# A nanobody against a Mytilus cystatin-A-like protein

Target, a cystatin-A-like protein from Mytilus (possibly one domain of it): MADIIIGGYEDEQRSDVEVQALVDNNPEMRTDVQRARHGIDPGHMTSLTYRRQIVAGTNFIVKVFTENNEYLLLFIFQSLPYTKEQPKLTSLRVTSAIETF

Starting nanobody (VHH): QVQLQESGGGLVQAGGSLRLSCAASGSGFDTINIGWYRQAPGKQRELLASINFSDSPYYADSVKDRFTISRDNAKNTVYLQINSLKPEDTAVYYCNSLYFEGLFDIQQYWGQGTQVTVSS

The site spans target loops around Arg14, His44 and Glu67, helical Val17, and a strand surface that includes Thr46, Leu48 and Phe65. Numbering is sequential along each chain rather than by an antibody scheme. All structures and binding outcomes here are computed predictions, not measurements.

Each variant is compared with its parent, the best design so far. Changed residues belong to the binder, and the partners they touch belong to the target.

## p.Ile32Thr, p.Phe53Gly, p.Ser54Ala

Ile32 in CDR1 packs against target Leu48. In CDR2, Phe53 covers Ser15, Asp16, Val17 and Thr46, while Ser54 touches Val17. The predicted effect is negative, and the parent stays. None of the replacements holds a steady contact, so lost nonpolar surface is a likely cause.

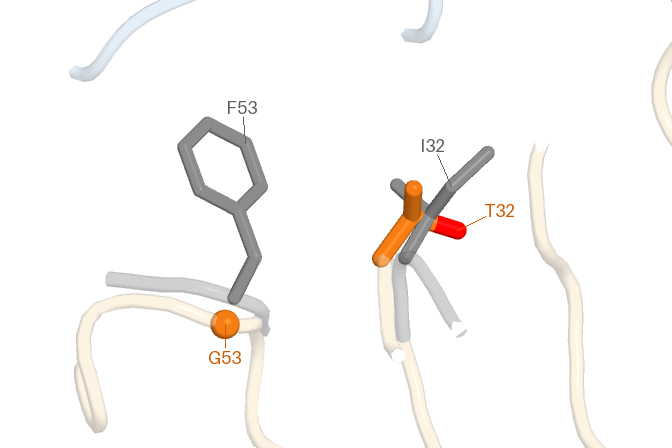
p.Phe53Gly and p.Ile32Thr with the parent overlaid on the new pose, old side chains gray and new ones orange; target residues, blue in close-ups, are too distant to draw here. In every panel, a dashed line is a polar contact in that particular model; some don't hold up in repeat predictions, and the text doesn't count them.

## p.Asp30Trp, p.Gly102Ala, p.Ile106Tyr

Asp30 in CDR1 forms a salt bridge with target Arg14. In CDR3, the Gly102 backbone hydrogen-bonds to that arginine, and Ile106 touches Leu48, Tyr71 and Ala97. The variant is predicted to destabilize the complex severely and has no reliable pose. Removing the charge partner of Arg14 may contribute.

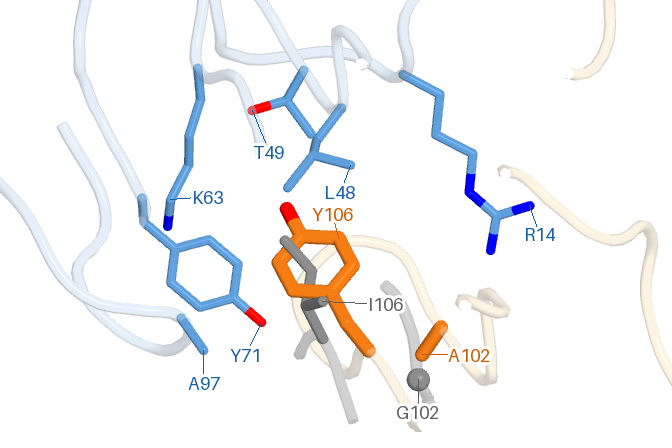
p.Ile106Tyr and p.Gly102Ala with target Arg14, Leu48, Tyr71 and Ala97.

## p.Phe104Tyr

Phe104 in CDR3 lies along target Glu12, Gln13 and Arg14. The predicted effect is neutral, so the change is dropped. Tyrosine keeps these partners and adds a hydrogen bond to the Glu12 backbone, which may merely replace one to water.

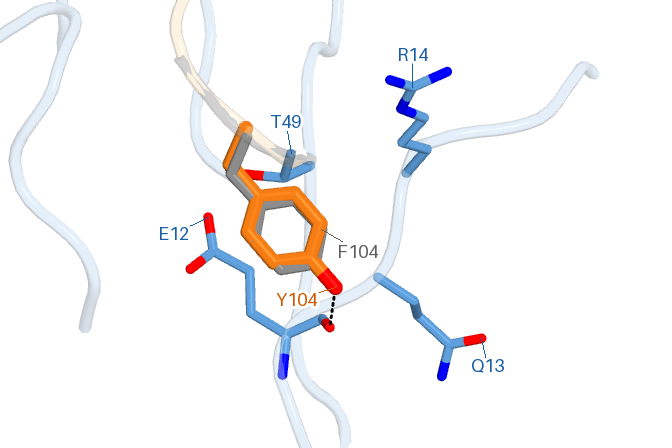
p.Phe104Tyr with target Glu12, Gln13, Arg14 and Thr49.

## p.Asp30Glu, p.Phe53Val, p.Leu103Ile

Asp30 and the Leu103 backbone in CDR3 both hold target Arg14, and Phe53 covers Ser15 through Val17. The predicted effect is strongly negative, with no dependable placement of the binder. Each change preserves charge or nonpolar character, suggesting that shape matters at one or more of these positions.

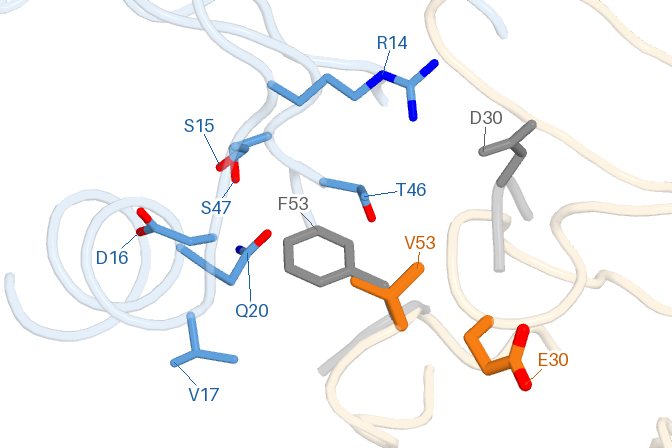
p.Phe53Val and p.Asp30Glu on the parent's pose, with target Arg14 through Val17.

## p.Phe53Leu, p.Ser56Gln, p.Phe100Ile

Phe53 rests by target Asp16, Ser56 in CDR2 hydrogen-bonds to His44, and Phe100 in CDR3 lies against Arg14 and Thr49. Together the changes are predicted to destabilize the complex greatly. The pose is uncertain, though aliphatic side chains may be poor substitutes for flat rings here.

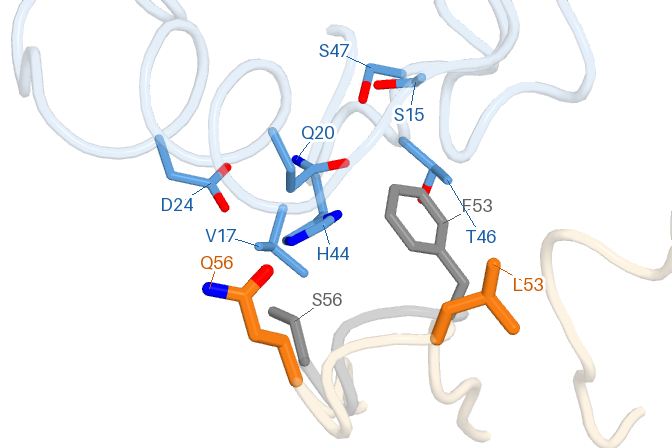
p.Phe53Leu and p.Ser56Gln on the parent's pose, with target Val17, Asp24 and His44.

## p.Ile32Val, p.Asn52Thr, p.Ser54Leu

Ile32 touches target Leu48, Asn52 in CDR2 touches Thr46, and Ser54 touches Val17. Again the predicted effect is strongly negative. With no trustworthy pose, the contacts cannot identify a cause.

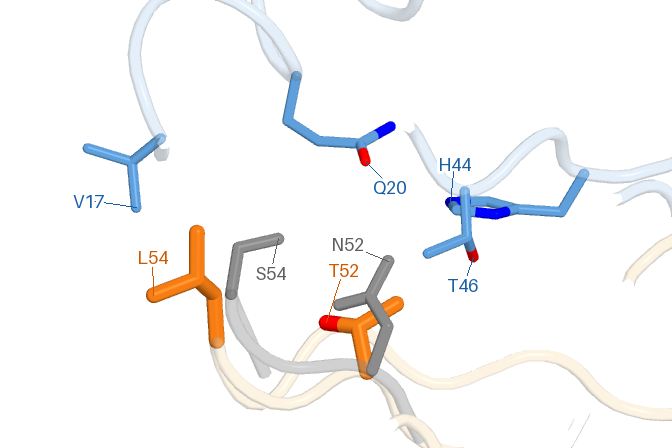
p.Asn52Thr and p.Ser54Leu on the parent's pose, with target Val17, Gln20 and Thr46.

## p.Asn52Thr

Asn52, against target Thr46, now changes alone. This is predicted to destabilize the complex severely, leaving no reliable pose, and could by itself account for the previous result. Threonine branches near the backbone and may fit badly or lack the reach of asparagine's amide.

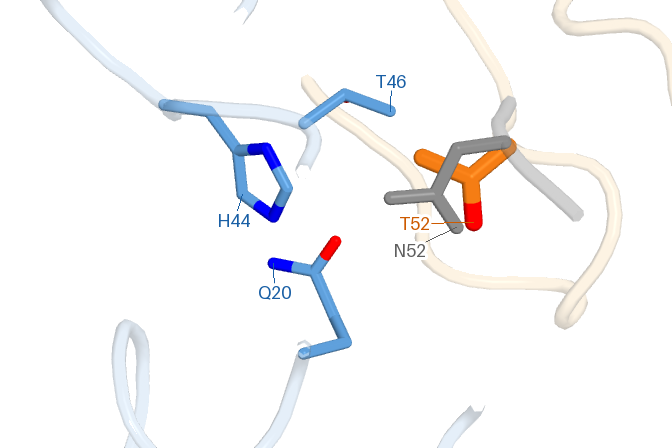
p.Asn52Thr on the parent's pose, with target Gln20, His44 and Thr46.

## p.Thr31Ile, p.Ile34Thr, p.Ser54Ala

Thr31 and Ile34 in CDR1 have no steady partners, while Ser54 meets target Val17. The predicted effect is positive, and this variant becomes the parent. Ala54 packs against Val17 and Gln20, and binder Ser56 gains a hydrogen bond to Asp24, although Phe53 leaves Val17.

A methyl group may suit this helix surface, but Ala54 also appears in the unfavorable first variant. The CDR1 changes still make no steady contact and could act through loop shape, so credit stays with the set.

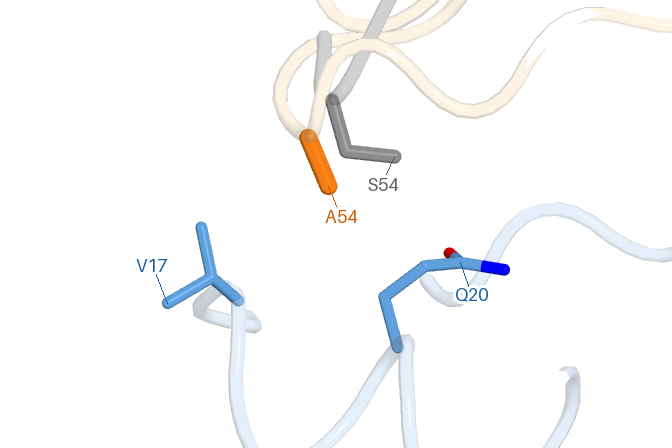
p.Ser54Ala with target Val17 and Gln20.

## p.Tyr58Glu, p.Phe100Tyr, p.Gly102Leu

Tyr58 in CDR2 touches target His44 and Glu67, while Phe100 and Gly102 engage Arg14. A large negative effect is predicted, and the pose is unresolved. Glu58 might repel Glu67, or Leu102 might crowd CDR3.

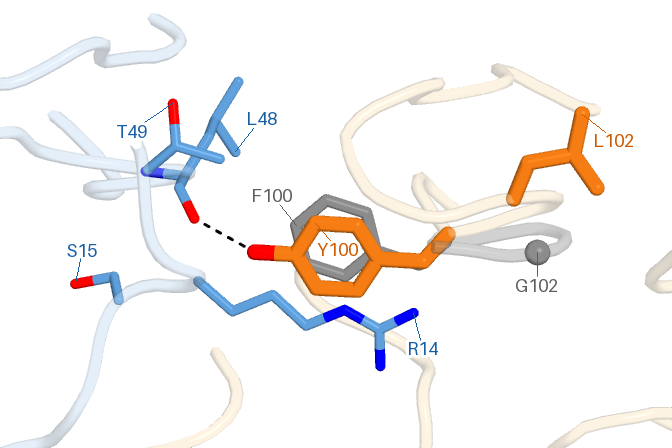
p.Phe100Tyr and p.Gly102Leu with target Arg14, Ser15, Leu48 and Thr49.

## p.Ser50Tyr

Ser50 in CDR2 has no steady target contact. Tyrosine here is predicted to destabilize the complex sharply. No convincing pose emerges, but the ring may simply need more room than this position offers.

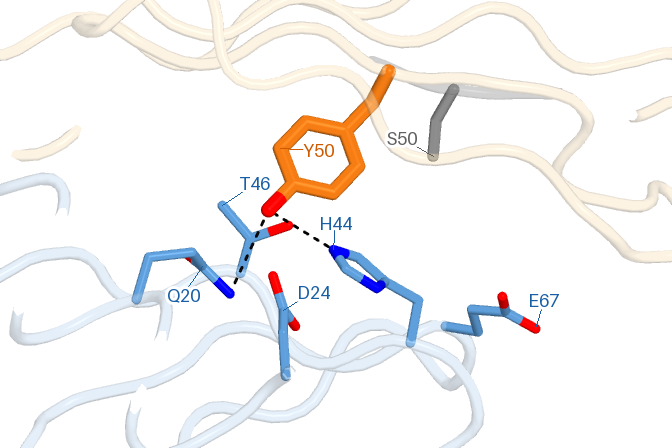
p.Ser50Tyr with target His44, Thr46 and Glu67.

## p.Asn52Tyr

In this parent, Asn52 both touches and hydrogen-bonds to target Thr46. Predicted stability is essentially unchanged, and asparagine stays. Tyr52 packs against Gln20, His44 and Thr46 and hydrogen-bonds to His44. Meanwhile Ala54 and Ser56 lose their hold on the target helix, so gains and losses plausibly cancel.

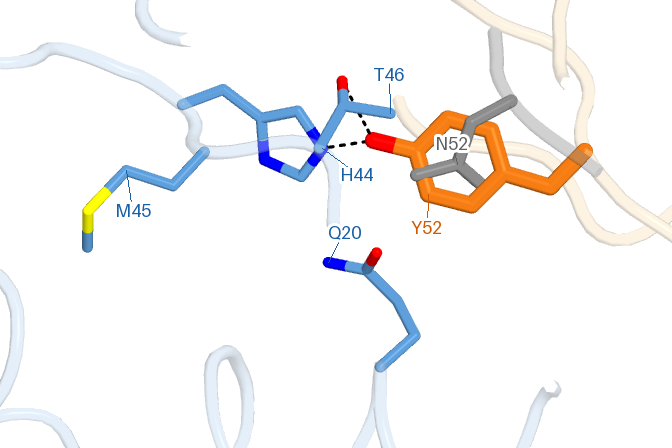
p.Asn52Tyr with target Gln20, His44 and Thr46.

## p.Leu98Phe, p.Gly102Gln, p.Leu103Phe

Leu98 in CDR3 meets target Phe65, and the backbones of Gly102 and Leu103 bond to Arg14. The predicted effect is strongly negative, without a credible pose. All the replacements are larger and may distort the loop.

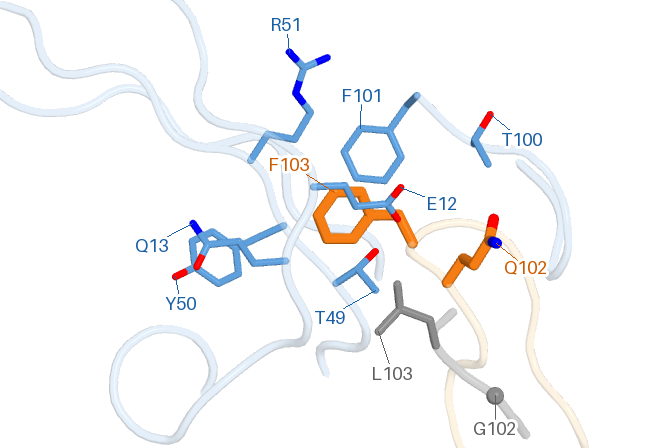
p.Leu103Phe and p.Gly102Gln on the parent's pose, with target Glu12, Gln13 and Thr49.

## p.Asn33Lys, p.Asn52Phe, p.Leu98Tyr

Asn33 in CDR1 only grazes target Thr46, Asn52 hydrogen-bonds to it, and Leu98 rests on Phe65. This combination is predicted to destabilize the complex greatly. Lys33 bonds to His44 and Thr46, Phe52 lies against Asp16, Val17 and Gln20, and Tyr98 retains Phe65. However, Ile32 loses Leu48 and Ala54 loses the helix, suggesting that the new contacts displace better ones.

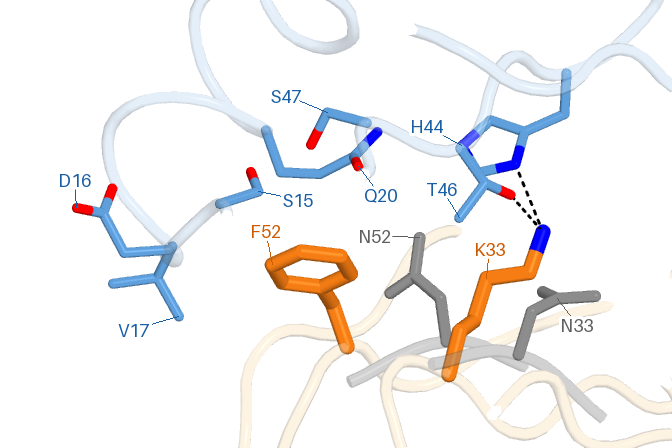
p.Asn52Phe and p.Asn33Lys with target Val17, Gln20, His44 and Thr46.

## p.Phe53Gly, p.Pro57Leu, p.Tyr58Met

Phe53 covers target Ser15 and Asp16, Pro57 in CDR2 brushes His44, and Tyr58 touches His44 and Glu67. The predicted effect is heavily negative and the binder's position uncertain. Loss of the Phe53 ring is a recurring suspect, though never tested alone.

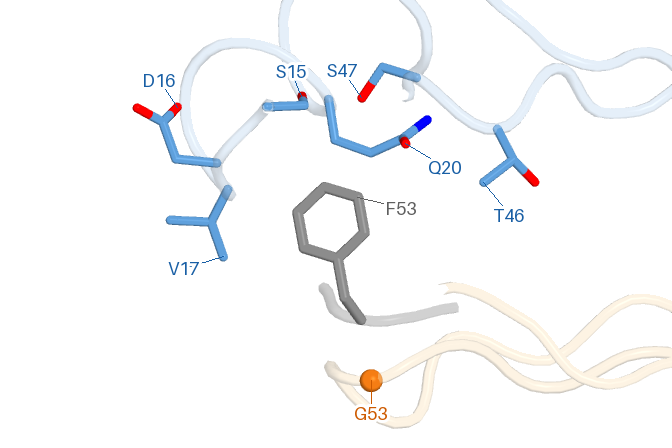
p.Phe53Gly with target Ser15, Asp16, Val17 and Thr46.

## p.Asn33Leu

Asn33 makes only marginal contact with target Thr46. Leucine is predicted to stabilize the complex and is carried forward. It packs against Thr46 and Phe65, while framework Leu47 loses contact with Glu67. A nonpolar side chain probably suits the threonine methyl and phenyl ring better than an amide does.

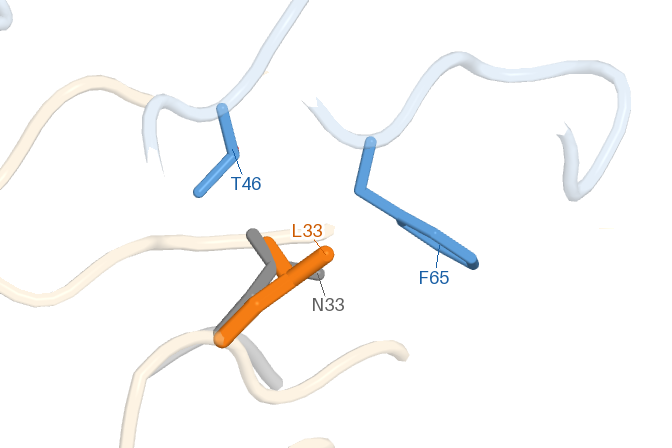
p.Asn33Leu with target Thr46 and Phe65.

## p.Ile106Pro

Ile106 now packs against target Leu48. The predicted effect is negligible, and the parent is retained. Pro106 touches Tyr71 and Ala97 instead, while binder Phe100 picks up Leu48, apparently compensating.

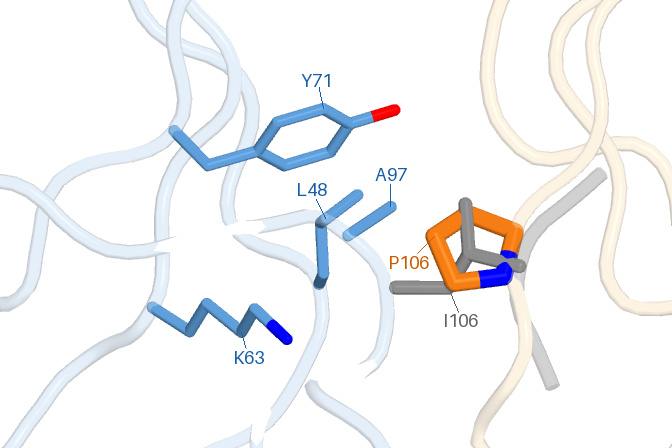
p.Ile106Pro with target Leu48, Tyr71 and Ala97.

## p.Ile32Asn

Ile32 also rests on target Leu48. Asparagine is predicted to destabilize the complex severely and is rejected. It only skims Thr46, Ser47 and Leu48, while Asn52 loses Thr46 and Ala54 loses Val17. Nonpolar packing here probably helps seat CDR2 as well.

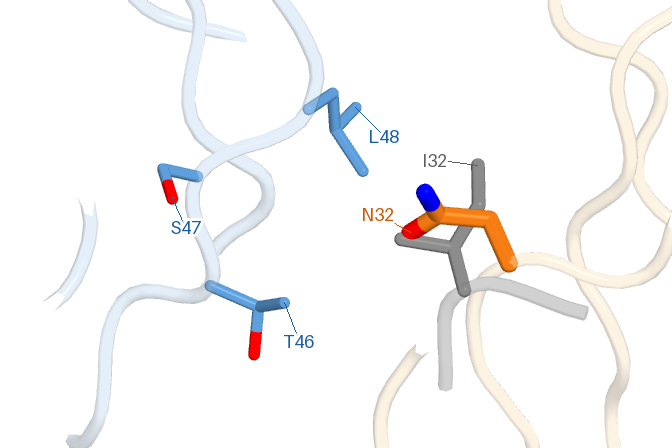
p.Ile32Asn with target Thr46, Ser47 and Leu48.

## p.Pro57Ile, p.Tyr58Val, p.Gly102Ser

Pro57 brushes target His44, Tyr58 meets His44 and Glu67, and the Gly102 backbone bonds to Arg14. The predicted effect is positive, making this the new parent. Ile57 has no steady partner, Val58 keeps His44, and Ser102 preserves the backbone bond. Binder Phe104 gains Thr49 and Ile106 gains Tyr71, while Ser56 loses its bond to His44. CDR3 may sit more snugly, but no single change can be credited.

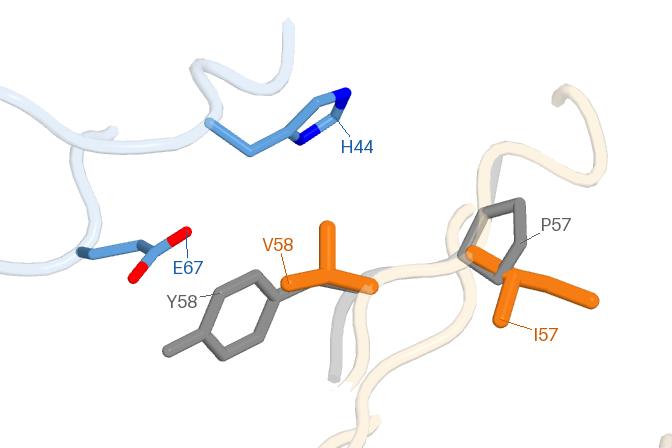
p.Tyr58Val and p.Pro57Ile with target His44 and Glu67.

## p.Phe53Asp, p.Leu98Tyr, p.Phe100Pro

Phe53 covers target Ser15 and Asp16, Leu98 meets Phe65, and Phe100 touches Arg14 and Thr49. The predicted effect is strongly negative, with no reliable pose, and the parent stands. Asp53 may repel Asp16, and Pro100 may bend CDR3 unfavorably.

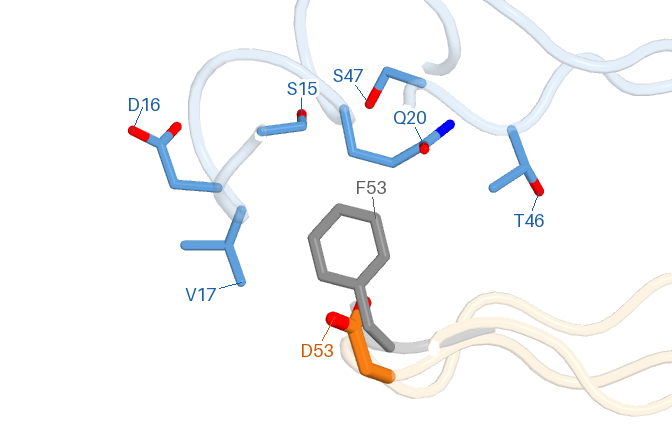
p.Phe53Asp on the parent's pose, with target Ser15, Asp16 and Val17.

## The resulting design

The best design carries p.Thr31Ile, p.Asn33Leu, p.Ile34Thr, p.Ser54Ala, p.Pro57Ile, p.Tyr58Val and p.Gly102Ser. It is predicted to form a much more stable complex than the starting nanobody, with a confidently modelled interface.

Final sequence: QVQLQESGGGLVQAGGSLRLSCAASGSGFDIILTGWYRQAPGKQRELLASINFADSIVYADSVKDRFTISRDNAKNTVYLQINSLKPEDTAVYYCNSLYFESLFDIQQYWGQGTQVTVSS

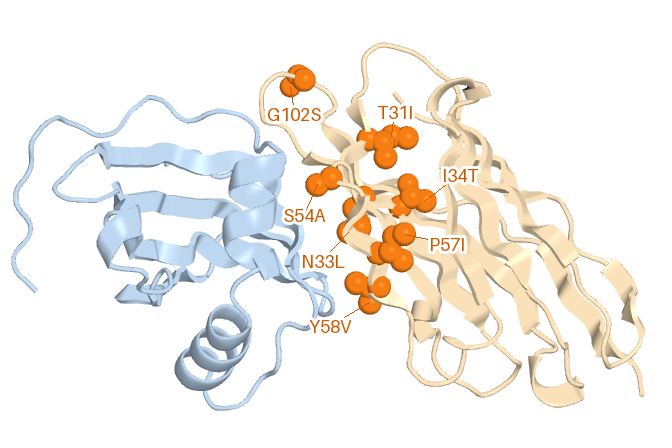
The whole final complex, with the target pale blue, the binder pale orange and side chains that differ from the start as orange spheres.

## What the predictions favor

On the target's strands, the predictions favor aliphatic packing: binder Ile32 on Leu48, Leu33 on Thr46 and Phe65, and Leu98 on Phe65. Single changes support positions 32 and 33 most directly. Position 106 accepts isoleucine or proline.

Target Arg14 is held by the charge of binder Asp30, the backbone at 102 and 103, and the rings of Phe100 and Phe104. Glycine or serine fits at 102, and tyrosine is tolerated at 104.

In CDR2, the favored arrangement has a small residue at 50, a hydrogen-bonding Asn52 toward target Gln20 and Thr46, and Phe53 over Ser15 and Asp16. Ala54 and Ser56 meet the target helix, and valine suffices at 58 against His44.

The clearest things to avoid are Asn32, Tyr50 and Thr52. Every variant replacing Asp30, Phe53, Leu98, Phe100 or Leu103 also fares worse in prediction, although each includes other changes, so keeping these residues is prudent rather than proven necessary.